# Designing a minibinder against a Kaistia PH domain-containing protein

The target sequence, from a PH domain-containing protein of Kaistia: MDVLELLGALHNALQAGASVDDTESWMQAFGAIRREIEADPKSDKYDIETLDVLAGKLATLIAELEAGRPEPDFKPARTWVAALGAAVHRRRS

The starting binder, a helical protein of 93 residues: DEEREEDRFFFIYIYDIITYILNDDTVDDEEREILVKQLRRAFASLAKKASKSERHRKKKGTEEDEAAEAAFDEIIDILEKLLQILLEILKRA

Predicted complex (target, then binder):
Amino acid sequence: MDVLELLGALHNALQAGASVDDTESWMQAFGAIRREIEADPKSDKYDIETLDVLAGKLATLIAELEAGRPEPDFKPARTWVAALGAAVHRRRS
Amino acid sequence: DEEREEDRFFFIYIYDIITYILNDDTVDDEEREILVKQLRRAFASLAKKASKSERHRKKKGTEEDEAAEAAFDEIIDILEKLLQILLEILKRA
């Protein structure tokens, strides 16, 4: 699956109503996205920093879901997926 | 149109980043700097797209193409205005 398609799917999945049962698929998508961006010679330190922040935001969100928080905060992870999406779209322009 | 669908996701991502910074005052200064960097780079790409869209309008000139390109340009204008509001707010902080 193309990295833009992975980013779009992950962005869409990170919304209220998402299940803790889906978190493994989110991390598999993130792993694939990270591999593609790290392999891309156009990626720079800001793109790597963006990946690192997203990893942390995903970990926090997953912990909230595993703890059964009634209103998990999807915005940080979702926004950092958007930041990667904008970076990839920019490079393909 | 596949190119316009990709542009729509690019716009959604930019909007998500801007509104996150504007609406969430708990965003870390270091993280905000990374997001602003990605936004500035995305807007440089939007400037190229707007210029390219103008040349395509002149060459092809159908009513449908003209309406679609005008909507594209209007969205870019709105996003640029949002960016300037964000940058002005951050400058005062």
């Amino acid at each position: 699956m193309d990295v833009l398609e992975l980013l779009g799917a992950l962005h869409n999945a990170l919304q209220a109503g998402a299940s803790v049962d889906d978190t493994e698929s989110w991390m598999q998508a993130f792993g694939a996205i990270r591999r593609e961006i790290e392999a891309d010679p156009k990626s720079d330190k800001y793109d790597i920093e963006t990946l690192d922040v997203l990893a942390g935001k995903l970990a926090t969100l997953i912990a909230e879901l595993e703890a059964g928080r009634p209103e998990p905060d999807f915005k940080p992870a979702r926004t950092w997926v958007a930041a990667l999406g904008a970076a990839v779209h920019r490079r393909r322009s | 149109d596949e190119e316009r669908e990709e542009d729509r996701f690019f716009f959604i991502y930019i909007y998500d980043i801007i509104t996150y910074i504007l609406n969430d005052d708990t965003v870390d200064d270091e993280e905000r700097e990374i997001l602003v960097k990605q936004l500035r780079r995305a807007f440089a790409s939007l400037a190229k797209k707007a210029s390219k869209s103008e040349r395509h309008r002149k060459k092809k000139g159908t009513e449908e193409d003209e309406a679609a390109e005008a909507a594209f340009d209007e969205i870019i204008d709105i996003l640029e205005k949002l960016l300037q509001i964000l940058l002005e707010i951050l400058k005062r902080a």

The site is mostly helical. Binder helix 1 lays Phe10, Tyr13 and Ile17 across a patch of small target residues (Ala82, Ala83, Gly85 and Ala86) bordered by target His11 and His89. Binder helix 2 runs from target Lys57 and Trp80, past target Tyr46 and Thr50, to the target's charged Asp44, Asp47 and Arg90. No binding was measured, and every structure and outcome here is a computed prediction.

1. Should the mutant with E6L, Y13L, L35V and R41K be considered a downgrade from the starting design? Yes, a large predicted downgrade. The binder can no longer be placed reliably, so only the old contacts offer clues. Binder Tyr13 spans the small-residue patch, Leu35 rests against target Trp80, and binder Arg41 pairs with target Asp44 and Asp47. Disturbing these together may remove too much support.

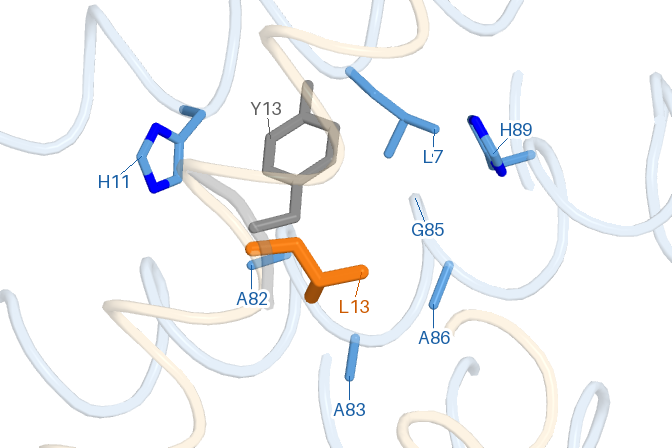
Y13L near target His11, Ala82, Gly85 and Ala86, with the old side chain gray, the new one orange and target residues blue. In every panel, a dashed line is a polar contact in that particular model; the text counts only contacts that most of the models share.

2. Do F10M, V36T and A42G reduce predicted binding? Yes, they reduce it. Binder Met10 keeps the phenylalanine's contacts with target Ala86 and His89, while binder position 36 makes no lasting contact and 42 only grazes the target. The contacts explain little, though glycine may loosen binder helix 2.

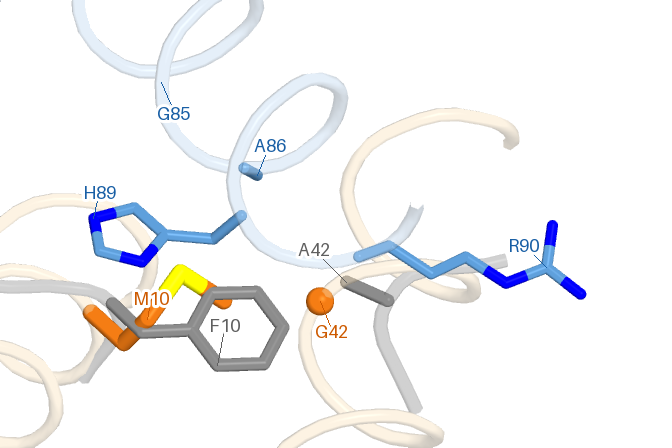
F10M and A42G beside target Ala86, His89 and Arg90.

3. So if I introduce E6L, F10L, E31A and K37E, does computed binding go down? Yes, it drops. Binder Ala31 still meets target Trp80 but gives up target Val53 and the salt bridge to target Lys57, a plausible cost. Binder Leu10 and Glu37 keep their predecessors' partners, and a new backbone hydrogen bond from binder Leu6 to target His89 does not offset the loss.

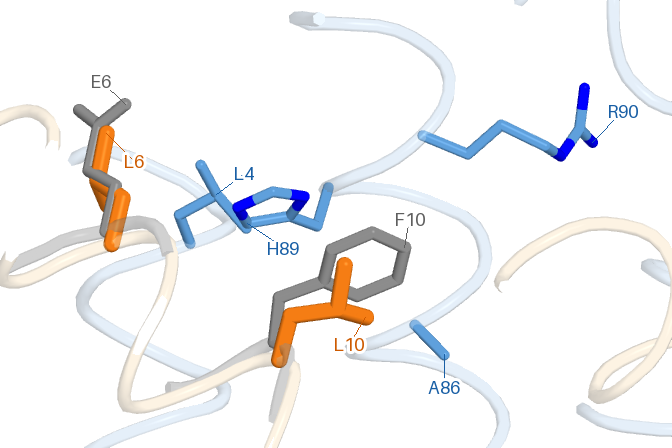
F10L and E6L beside target Leu4, Ala86 and His89.

4. Do F10Y, Y13P and R41K strengthen modelled binding? No, it gets much weaker. Of the tyrosine's broad footprint, binder Pro13 retains only target Ala82, and proline tends to disrupt a helix. Nearby, binder Asp16 loses its salt bridge to target Arg78. Binder Lys41 preserves the bridges to target Asp44 and Asp47, making proline the likelier culprit.

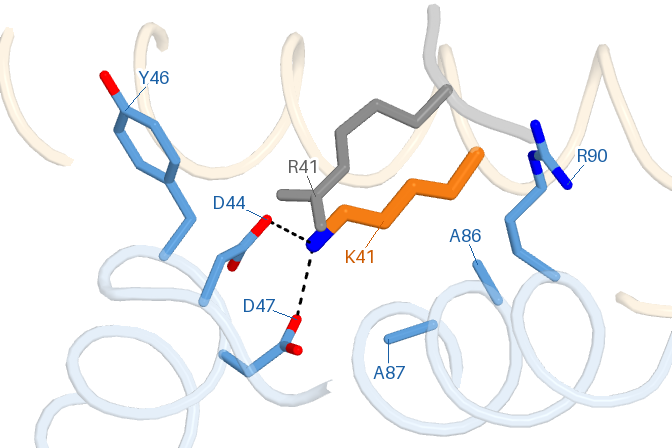
R41K among target Asp44, Asp47, Ala87 and Arg90.

5. Is predicted binding lower or higher after E6A, K37I and S51E? Higher, and all three changes are carried forward. Binder Ile37 replaces lysine against target Tyr46, where a hydrophobic side chain may suit the ring better. Binder Ala6 gains a backbone hydrogen bond to target His89, while binder Glu51 stays off the interface. Their contributions cannot be separated.

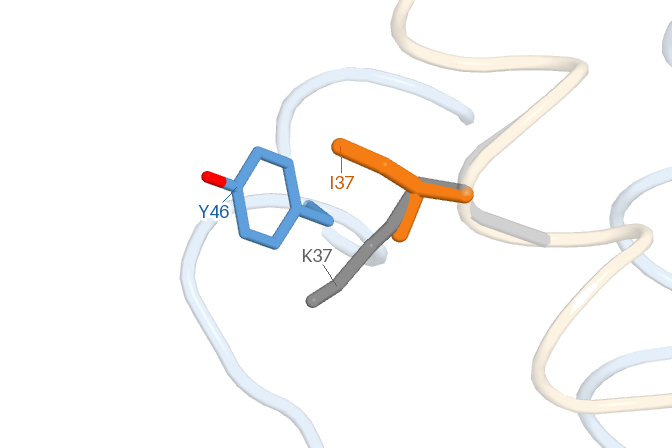
K37I beside target Tyr46.

6. Is the mutant with Y13R, I17R, E31Q and L35M a downgrade from the best design so far? Yes, it is predicted to be a severe one. The binder adopts a different pose, in which its positions 13, 17 and 35 lose their hold and Gln31 merely brushes target Thr79. Long, charged arginines probably fit poorly on the target's alanine-rich patch.

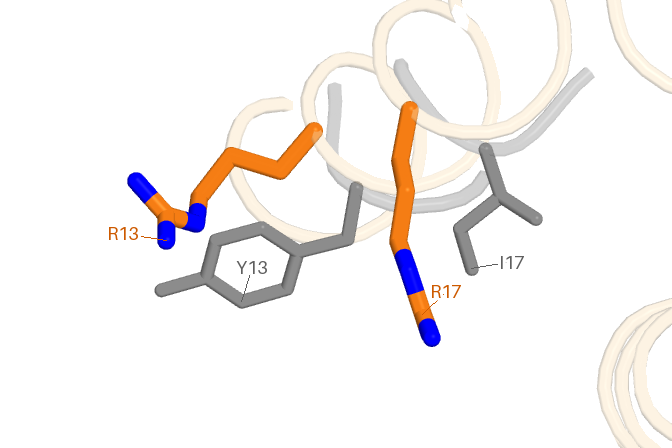
Y13R and I17R, with the earlier binder overlaid on the mutant's pose and no target residues drawn.

7. Do F11A, D16E, Q38H and I76V reduce computed binding? No, they increase it, and this becomes the best design so far. Binder His38 keeps the hydrogen bond to target Thr50 and trades the one to target Asp47 for packing against target Ala83, perhaps a snugger fit. Binder Glu16 preserves the links to target His11 and Arg78, and binder positions 11 and 76 lie outside the interface. The gain comes even though binder Arg41 loses its bridge to target Asp47.

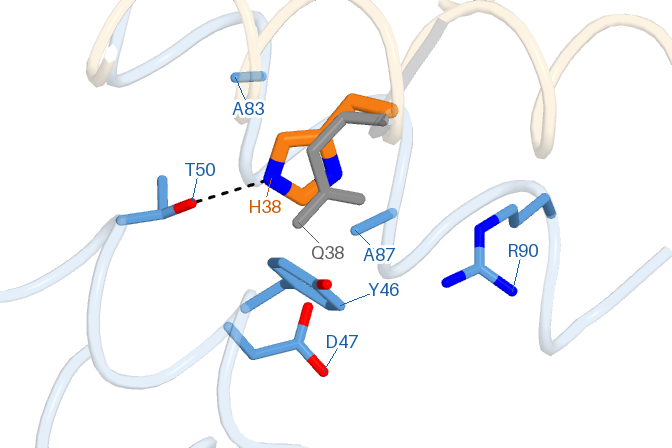
Q38H among target Asp47, Thr50 and Ala83.

8. If I now introduce D7E, E16I, R41Q and A42V, does predicted binding go down? Yes, it drops sharply, and no dependable pose emerges. Binder Ile16 cannot form the glutamate's salt bridge to target Arg78, nor binder Gln41 the arginine's bridge to target Asp44. Losing a charged anchor on each helix is a reasonable explanation.

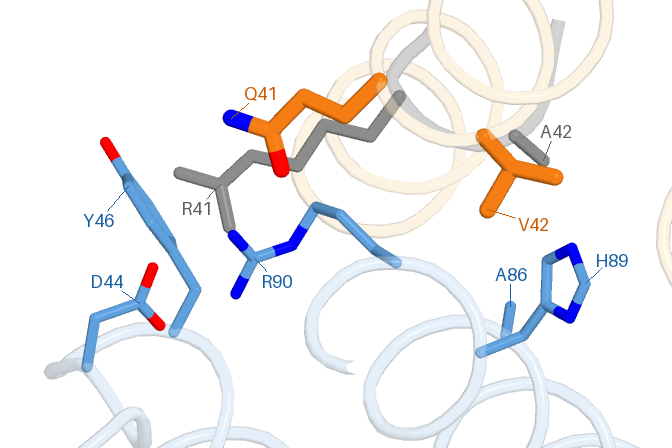
R41Q and A42V with target Asp44, Tyr46 and Arg90.

9. Do F10D, I12H, E16Q and E31A strengthen modelled binding? No, it becomes far weaker. Binder Asp10 hydrogen-bonds to target His89 but abandons the ring's packing against target Ala86 and Arg90. Binder Gln16 and Ala31 forfeit the salt bridges to target Arg78 and Lys57, and binder position 12 loses a faint touch on target His11. These losses probably add up.

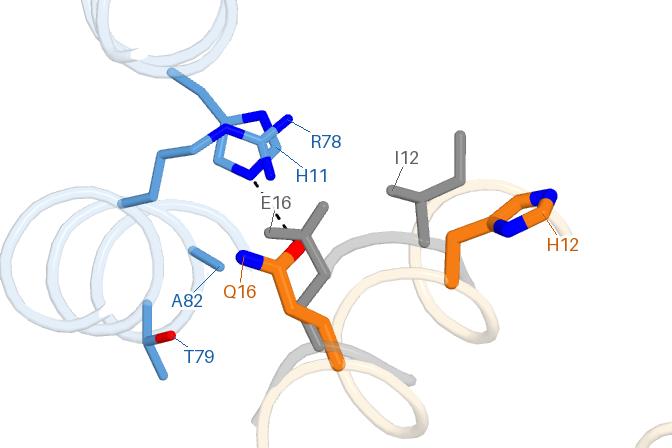
E16Q and I12H near target His11 and Arg78.

10. Is expected binding lower or higher after F9T, I18A and E54Q? Lower. None of the replaced residues steadily touches the target. Binder Thr9 and Tyr13 now meet target His89, while binder Ala6 loses its hydrogen bond there. The contacts give no clear cause, although shrinking binder Ile18 could weaken the binder's own fold.

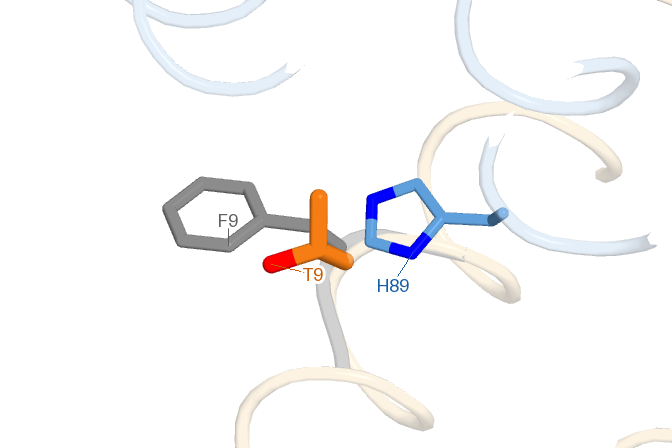
F9T beside target His89.

11. Should the mutant with A6I, F10W, I37F and R41N count as a downgrade? Yes, a major one in the prediction. Binder Asn41 still lies against target Arg90 but has no salt bridge to target Asp44. The bulkier binder residues Ile6, Trp10 and Phe37 all make contact, with Trp10 even reaching target Ser93. The missing charge may matter more than the added surface.

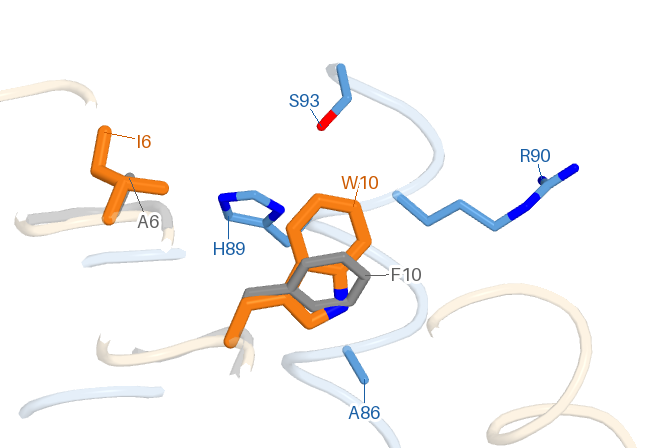
F10W and A6I near target Ala86, His89, Arg90 and Ser93.

12. Do A6Y, Y13S, H38N and A42Y reduce predicted binding? Yes, greatly. Binder Ser13 reaches only target Ala82, letting go of target His11, Gly85 and Ala86. Binder Asn38 holds target Thr50 but loses target Ala83. The new binder tyrosines apparently cannot compensate: Tyr6 meets target Leu4, and binder Tyr42 only skims the surface.

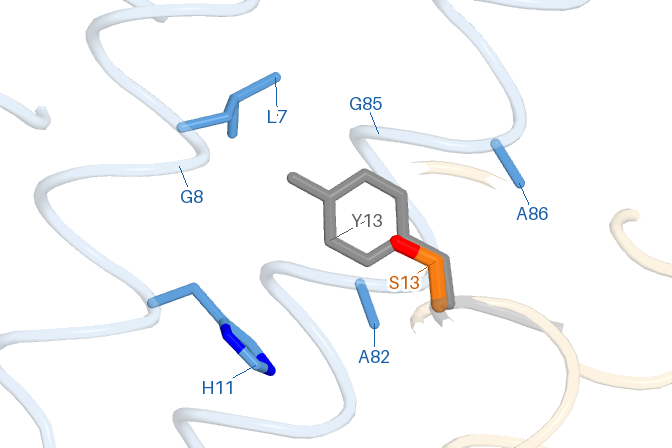
Y13S facing target His11, Ala82, Gly85 and Ala86.

13. So if I introduce A6Q, H38Q, K58A and L83S, does computed binding go down? Yes, it falls. With glutamine restored, binder positions 38 and 41 regain their links to target Asp47, but the packing against target Ala83 goes. This fits a preference for histidine without proving it, since binder Gln6 also lacks the backbone hydrogen bond to target His89, and L83S may destabilize binder helix 3.

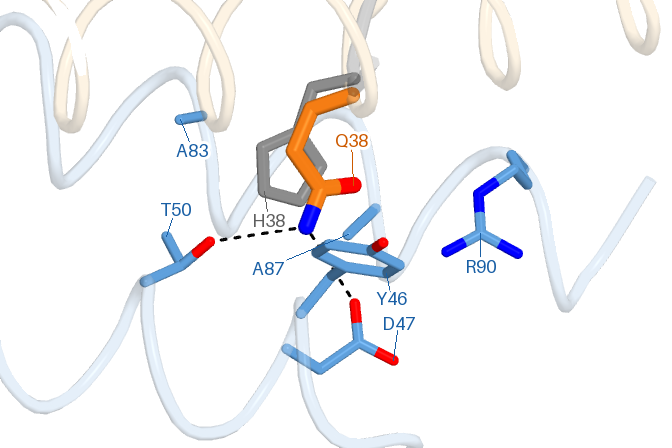
H38Q among target Asp47, Thr50 and Ala83.

14. Do E30R, K58A and E66R strengthen modelled binding? No, it stays about the same, and the changes are not kept. Binder Arg30 forms a new salt bridge with target Glu49, while binder positions 58 and 66 remain out of contact. A charge pair at the rim may earn little because water competes for both partners.

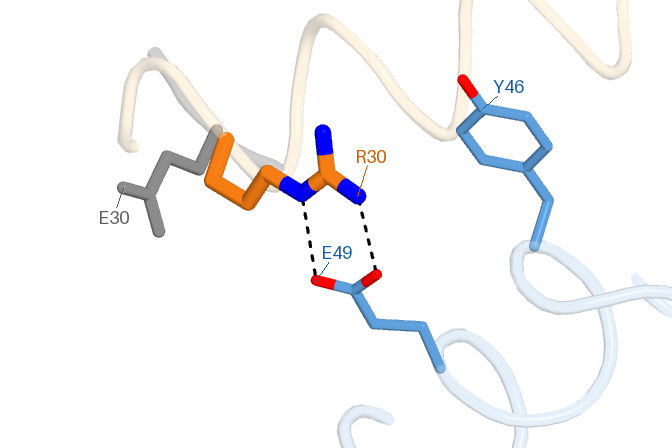
E30R near target Tyr46 and Glu49.

15. Is predicted binding lower or higher after D7L, F9T and S45G? Lower. Binder Gly45 loses most of the serine's contact with target Arg90 and may make its helix more flexible. As in mutant 10, binder Thr9 settles against target His89 and binder Ala6 loses its hydrogen bond, so F9T is also a suspect.

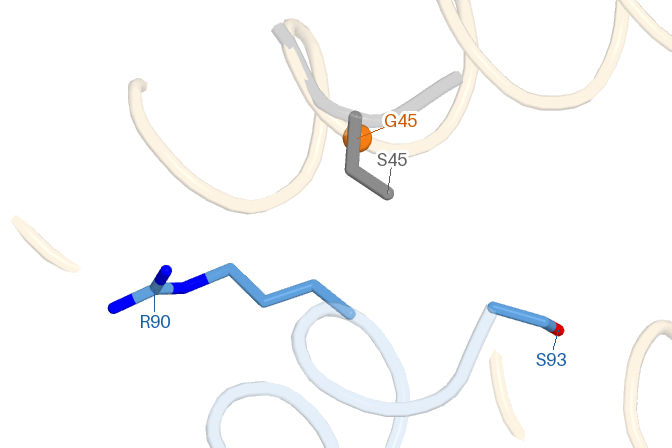
S45G beside target Arg90 and Ser93.

16. Is the mutant with D7L, F10M, E30K and D73A a downgrade? No, the prediction is essentially a lateral move, and the best design so far stands. Binder Met10 keeps target His89 and Arg90 but loses target Ala86, while binder Phe9 and Tyr13 close onto target His89, perhaps compensating. Binder Lys30 hardly reaches target Glu49. The hydrogen bond from binder Ala6 vanishes here too, so it seems dispensable.

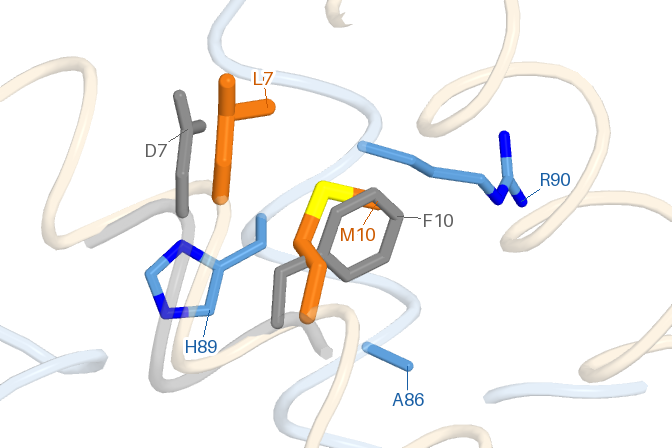
F10M and D7L near target Ala86, His89 and Arg90.

17. Do E31Q, I37A and H38K reduce computed binding? Yes, by a wide margin. Binder Gln31 swaps the salt bridge to target Lys57 for a hydrogen bond, and binder Ala37 offers target Tyr46 less surface. Yet binder Lys38 gains a salt bridge to target Asp47. It also loses the hydrogen bond to target Thr50, and burying its charge may be costly, but the contacts do not fully explain so large a drop.

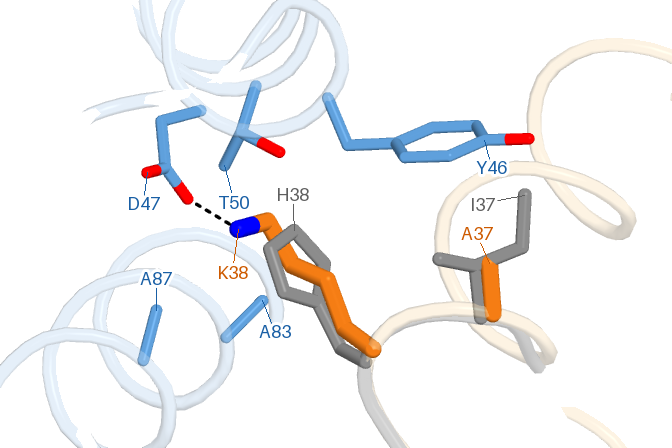
H38K and I37A among target Tyr46, Asp47, Thr50 and Ala83.

18. If I introduce F10M, D28P, I37T and L90E, does expected binding go down? Yes, it drops. Binder Met10 now holds only target His89, and binder Thr37 puts a more polar group against target Tyr46. Since mutant 16 tolerates methionine, the cause may lie with threonine, or with effects of binder Pro28 and Glu90 on the fold.

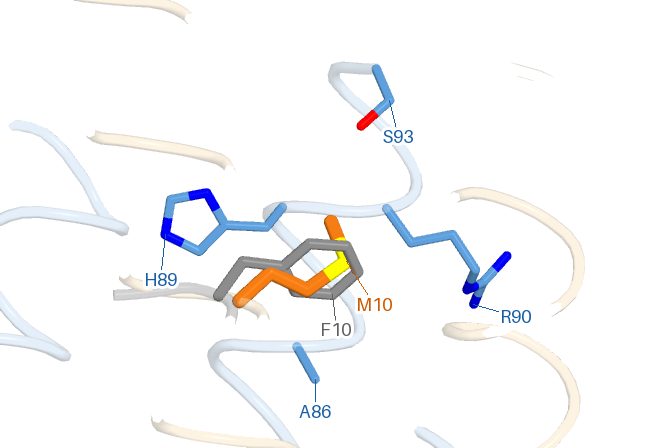
F10M with target Ala86, His89, Arg90 and Ser93.

The best design overall is mutant 7, which carries E6A, F11A, D16E, K37I, Q38H, S51E and I76V. It is predicted to bind better than the start, with a confidently modelled interface.

Its sequence: DEEREADRFFAIYIYEIITYILNDDTVDDEEREILVIHLRRAFASLAKKAEKSERHRKKKGTEEDEAAEAAFDEIVDILEKLLQILLEILKRA

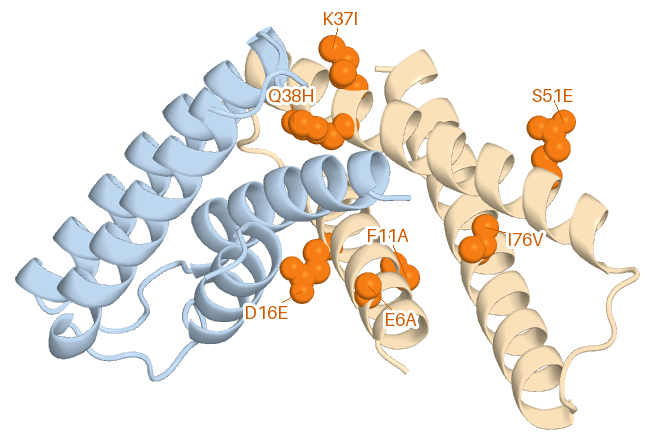
The final complex, with the target pale blue, the binder pale orange and side chains that differ from the start as orange spheres.

What does this target want from a binder? Every mutant combines several changes, so the preferences at single positions are inferences. On binder helix 1, the predictions favor broad, largely nonpolar side chains over the target's small residues: tyrosine at 13, isoleucine at 17 and phenylalanine at 10, where methionine is sometimes tolerated. Binder Tyr20, never varied, extends this face to target Lys75, Pro76 and Thr79.

On binder helix 2, the favored design sets Ile34 and Leu35 against target Trp80, binder Ile37 against target Tyr46, and binder His38 between target Thr50 and Ala83. Around this packing, the predictions favor matched charges: acids at binder positions 16 and 31 for target Arg78 and Lys57, and arginine at binder position 41 for target Asp44.

They argue against removing those charges, replacing binder Tyr13, putting charged side chains on the alanine-rich patch, or placing glycine or proline in the contacting helices.